# A nanobody against a response regulator receiver domain

The binder covers a patch on a response regulator receiver protein from Geodermatophilaceae: one face of a helix near the N-terminus, and a neighbouring hollow bordered by loops, strands and the start of another helix. The surface mixes nonpolar side chains with a few polar and charged ones. All structures here are predictions, and every effect on binding is estimated from them rather than measured.

Target sequence: MITVLVADDHAFVRDSLVELFTASGDLTVVAECEDGGQVLDAARRTRPDVVLLDLAMPRVTGLQAARELLADRPESRVVVLTGSLTPALVREAREIGVVGYLLKGEDPGALPGHVRTVAAGGTAWSDAAASATAGDGRRGS

Starting nanobody (VHH): QLQLVESGGGLVQAGGSMRLSCAASRNISWYVVGWHRQAPGKQRELVAKILLVATDYADSVKGRFTISRDNTKNTVYLQMNSLKVEDTAVYYCAAKDFESGEEYWGQGTQVTVSS

Residues are numbered sequentially along each chain, not by an antibody scheme. In the starting model, the binder's CDR2 (Lys49, Leu51, Leu52, Val53 and Ala54) lies along the target helix from Phe12 to Glu19. In CDR1, Val32 also meets target Phe12, Ser29 rests on target Pro108, and Trp30 occupies the hollow. CDR3 sets Phe98 against target His10 and Val13, and Glu99 against target Lys104.

Each mutant is made from the best design so far, called the parent, and compared with it.

## The helix face

Changing binder lysine 49 to alanine reduces predicted binding. Lys49 lies against target Phe12, and its long hydrocarbon stem may cover the ring in a way a methyl group cannot. The mutant has no reliable pose to confirm this, and the parent stays.

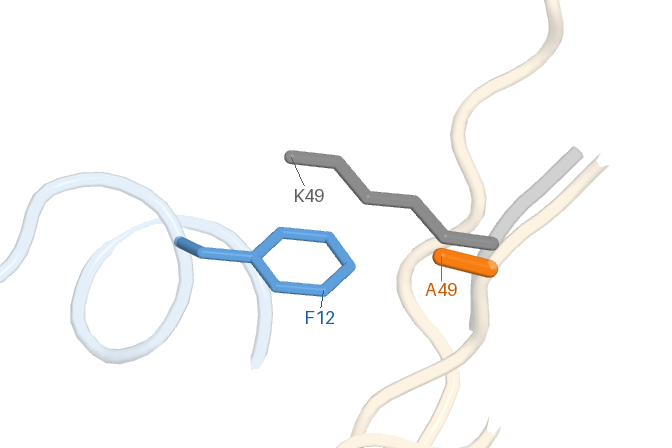
Lysine 49 to alanine beside target Phe12, with the old side chain gray, the new one orange and the target's residues blue. Dashes in these pictures mark polar contacts in a single prediction; a bond that most other predictions lack is treated as absent in the text.

Leucine 52 to phenylalanine leaves predicted binding about the same. The ring keeps the leucine's contacts with target Ser16 and Pro108 and adds Leu17, but the backbone of binder Leu51 loses its hydrogen bond to Ser16. The two effects may cancel, and the change is not kept.

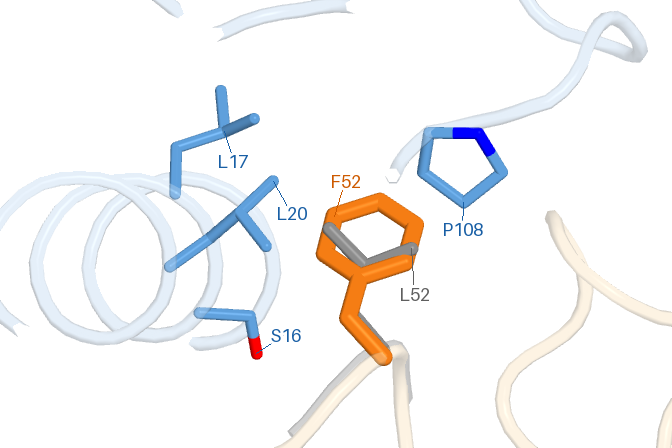
Leucine 52 to phenylalanine among target Ser16, Leu17, Leu20 and Pro108.

Valine 32 to alanine, together with leucine 52 to phenylalanine, gives a predicted gain. Ala32 still touches target Phe12, while Phe52 again adds Leu17 and the Leu51 hydrogen bond again disappears. Binder Ala54 trades its contact with target Phe12 for one with Glu19. Since Phe52 alone makes little difference, the smaller residue at 32 seems to matter, alone or in combination, perhaps by letting the binder settle differently around Phe12. This double mutant becomes the parent.

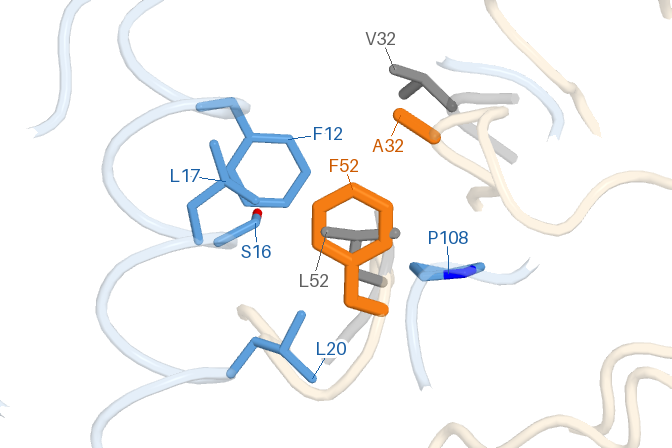
Valine 32 to alanine and leucine 52 to phenylalanine, with target Phe12, Ser16, Leu17, Leu20 and Pro108.

With valine 53 to phenylalanine, the modelled interaction gets weaker. In the parent, Val53 touches target Glu19 and Leu20, whereas the ring meets only Leu20. Binder Ala54 shifts from Glu19 back to Phe12, and the Leu51 hydrogen bond returns. The bulky ring may disturb how CDR2 sits on the helix, so Val53 stays.

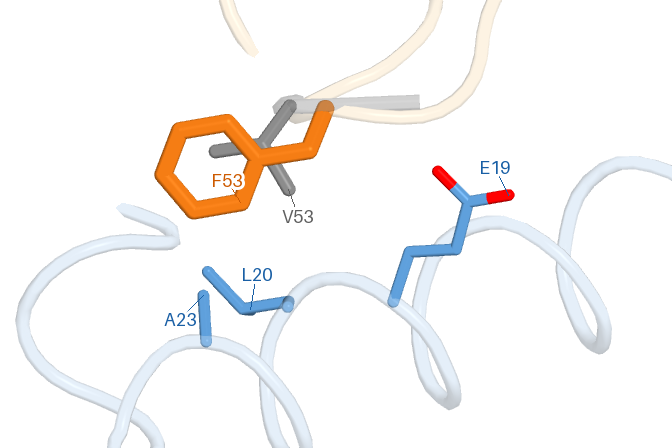
Valine 53 to phenylalanine near target Glu19, Leu20 and Ala23.

## The hollow beside target Pro108

Tryptophan 30 to tyrosine brings a large predicted loss. In the parent, this CDR1 residue nestles against target Leu81, Lys104, Gly105, Pro108 and Leu111, and hydrogen-bonds to the backbone of Glu106. The mutant cannot be placed with confidence. Tyrosine's single ring probably cannot both fill the hollow and put a donor in the same spot, and Trp30 is retained.

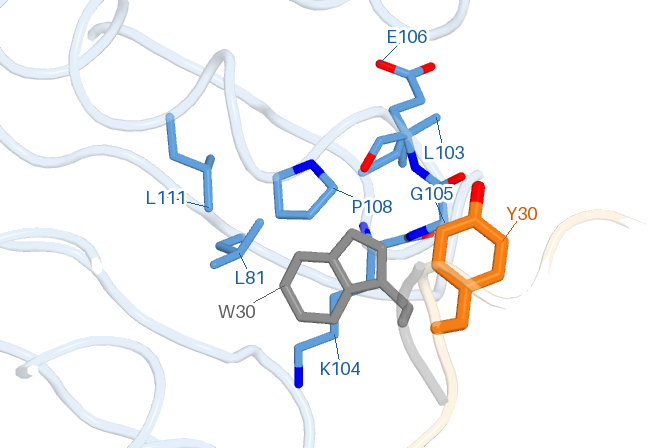
Tryptophan 30 to tyrosine, laid onto the parent's pose, with target Leu81, Lys104, Glu106, Pro108, Leu111 and their neighbours.

Combining serine 29 to methionine with tryptophan 30 to glutamate makes the nanobody far less likely to bind, by the model. The changes replace both CDR1 residues that touch target Pro108, and no dependable pose emerges. Putting a carboxylate in a largely nonpolar hollow is a plausible cause, though the methionine's share cannot be separated. Neither change is kept.

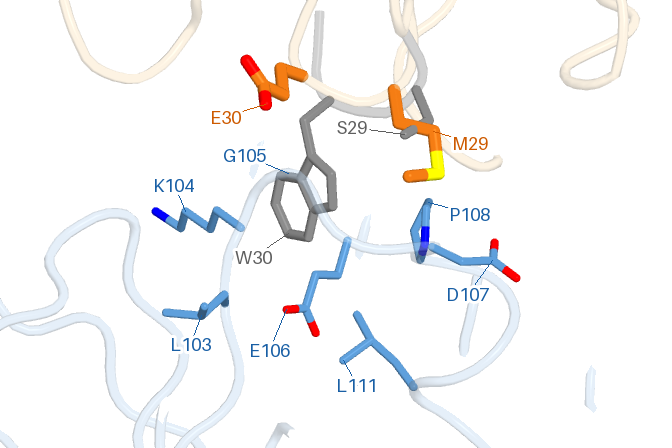
Serine 29 to methionine and tryptophan 30 to glutamate, laid onto the parent's pose, with target Leu103 through Pro108 and Leu111.

## Around target Ser16 and Glu19

Predicted binding is essentially unchanged by valine 53 to asparagine. Where valine rests against target Glu19 and Leu20, asparagine only grazes these two, Ser16 and Ala23. The backbone of binder Leu51 regains its hydrogen bond to Ser16, which may offset the looser packing. The parent stands.

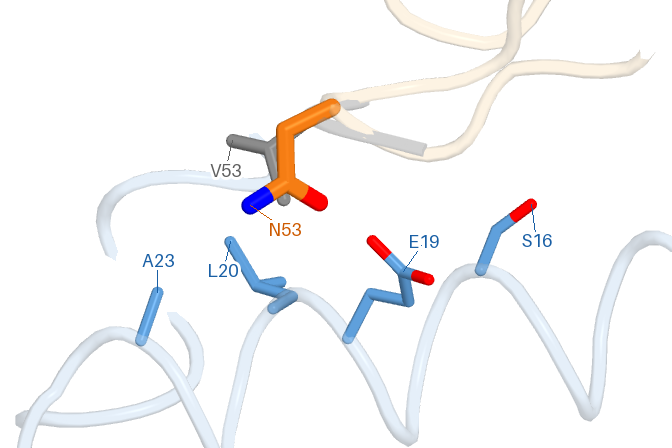
Valine 53 to asparagine with target Ser16, Glu19, Leu20 and Ala23.

Leucine 51 to phenylalanine plus alanine 54 to tyrosine sharply reduces predicted binding. In the parent, Leu51 covers target Phe12, Val13 and Ser16, and Ala54 sits against Ser16 and Glu19. Two aromatic rings may be too much for this close-fitting stretch, but the mutant's placement is uncertain and neither change can be blamed alone. Both are dropped.

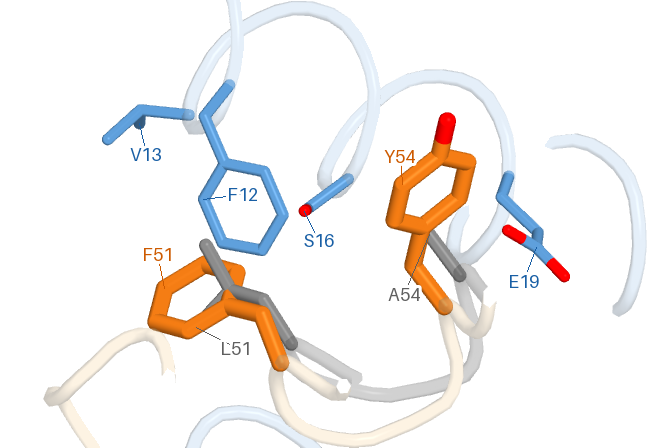
Leucine 51 to phenylalanine and alanine 54 to tyrosine, with target Phe12, Val13, Ser16 and Glu19.

Alanine 54 to asparagine produces a large predicted gain. Asn54 keeps the alanine's contacts with target Ser16 and Glu19 and adds a hydrogen bond to Ser16. A short amide seems well suited to giving the serine a polar partner without crowding the helix. This mutant is the new parent.

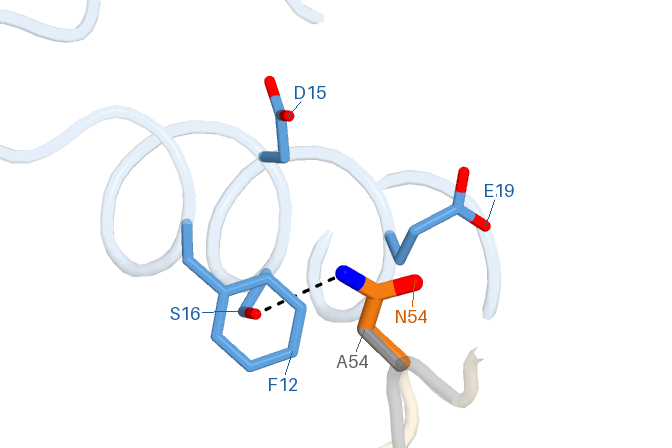
Alanine 54 to asparagine with target Phe12, Asp15, Ser16 and Glu19.

## From target Phe12 to Leu20

Pairing alanine 32 to tyrosine with phenylalanine 52 to leucine makes the modelled interaction much weaker. Tyr32 still meets target Phe12. Leu52 keeps target Ser16, Leu17 and Pro108 but lacks the Leu20 contact that Phe52 makes in this parent. Binder Asn54 loses its hydrogen bond to Ser16 and its contact with Glu19, while the Leu51 backbone bond returns. The tyrosine may push CDR2 out of position, although this mutant does not separate the two changes. The parent is retained.

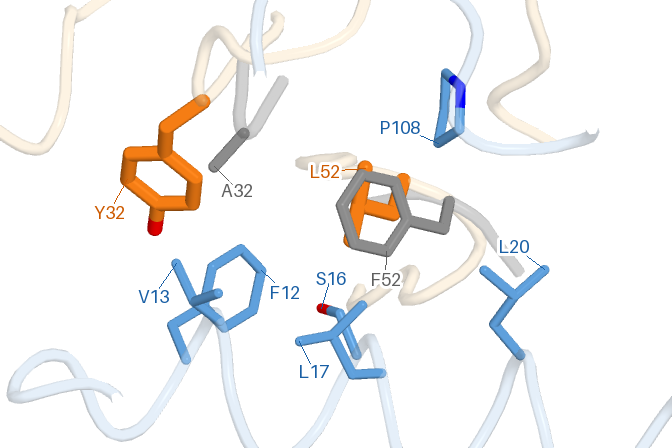
Alanine 32 to tyrosine and phenylalanine 52 to leucine, with target Phe12, Val13, Ser16, Leu17, Leu20 and Pro108.

Valine 53 to isoleucine improves predicted binding. In the current parent, Val53 contacts only target Glu19, while isoleucine, one carbon larger, reaches Leu20 as well. A modest aliphatic extension appears to span both residues more snugly than phenylalanine or asparagine does in the earlier parent. Ile53 is carried forward.

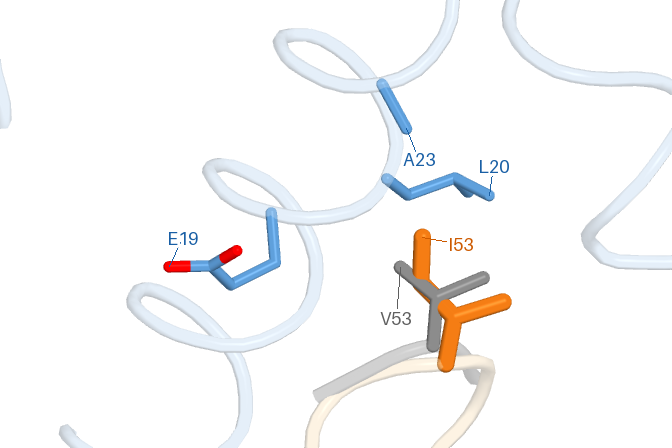
Valine 53 to isoleucine beside target Glu19, Leu20 and Ala23.

Alanine 32 to tryptophan leaves the nanobody much less likely to bind, by the model. Both residues touch target Phe12, and binder Asn54 even gains a contact with that ring, so the contacts do not explain the loss. Limited room would fit the results with valine and tyrosine here too. Ala32 stays.

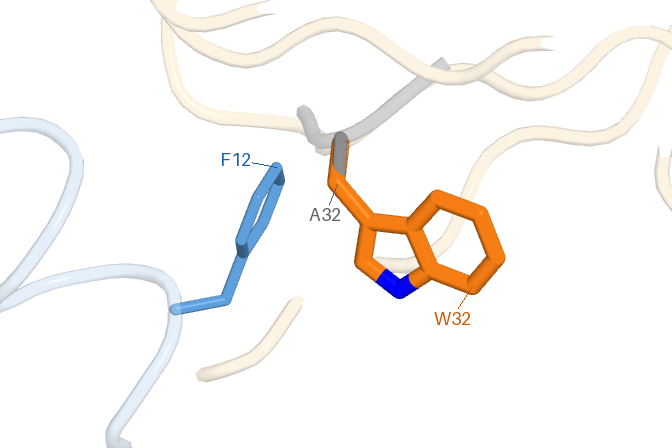
Alanine 32 to tryptophan against target Phe12.

Leucine 51 to aspartate, with phenylalanine 98 to threonine in CDR3, causes a large predicted loss. In the parent, both residues lie against target Phe12 and Val13, with Leu51 also on Ser16 and Phe98 on His10. The model finds no convincing arrangement for the mutant. Smaller polar or charged groups probably cover this hydrophobic patch poorly, though their separate effects are unknown. Neither change is adopted.

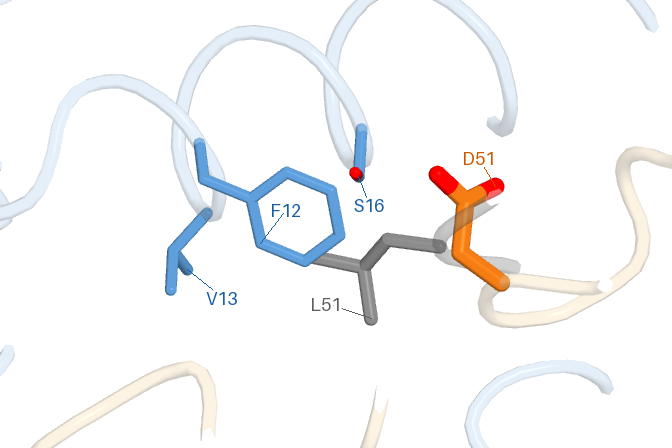
Leucine 51 to aspartate with target Phe12, Val13 and Ser16.

## The edges of the patch

Serine 29 to isoleucine weakens the modelled interaction. Either residue touches target Pro108, and the contacts offer no explanation. A branched hydrophobic side chain may suit the loop beside Trp30 less well. The parent keeps Ser29.

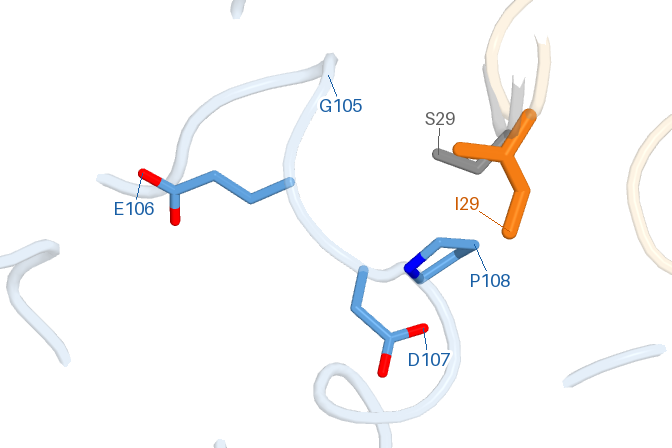
Serine 29 to isoleucine near target Gly105, Glu106, Asp107 and Pro108.

Changing asparagine 54 back to alanine reduces predicted binding. Contacts with target Ser16 and Glu19 persist, but the hydrogen bond to Ser16 is gone. This supports the inference that the bond underlies asparagine's advantage, and Asn54 remains.

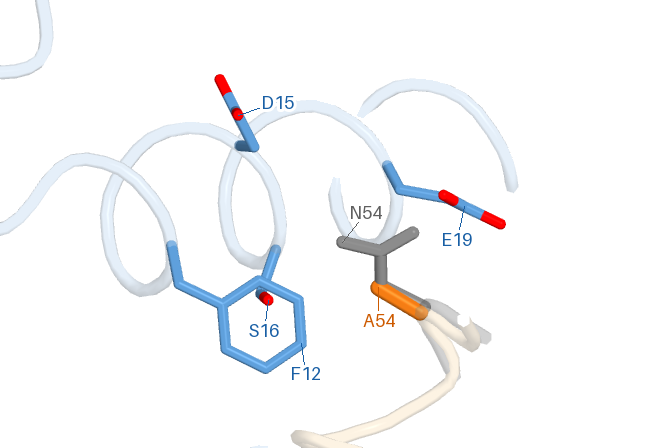
Asparagine 54 to alanine with target Phe12, Asp15, Ser16 and Glu19.

## The whole interface

The best design carries valine 32 to alanine, leucine 52 to phenylalanine, valine 53 to isoleucine and alanine 54 to asparagine. Its predicted binding is greatly improved over the start, and its interface is modelled with confidence.

Final sequence: QLQLVESGGGLVQAGGSMRLSCAASRNISWYAVGWHRQAPGKQRELVAKILFINTDYADSVKGRFTISRDNTKNTVYLQMNSLKVEDTAVYYCAAKDFESGEEYWGQGTQVTVSS

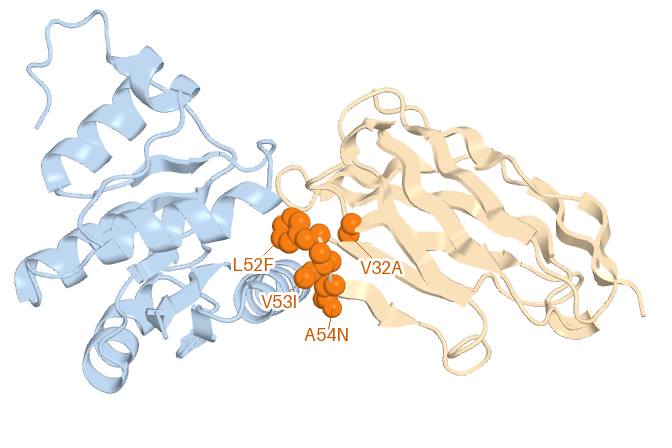
The final complex, with the target pale blue, the binder pale orange and the side chains that differ from the start as orange spheres.

The predictions favor a binder that fills the hollow beside target Pro108 with tryptophan at position 30, flanked by a small Ser29. Around target Phe12 and Val13, they favor alanine at 32, the long side chain of Lys49, and hydrophobic cover from Leu51 and Phe98, although those last two are changed only in double mutants. Binder Glu99 forms a salt bridge with target Lys104 but lies near the like-charged Asp54, and its value is untested.

Further along the helix, the favored binder residues are phenylalanine at 52 in company with Ala32, isoleucine at 53 to span target Glu19 and Leu20, and asparagine at 54 to hydrogen-bond with target Ser16. The predictions argue against aromatic bulk at 32 or 53, against replacing Trp30 with a smaller or charged residue, and against trading the hydrophobic cover of the helix for polar groups.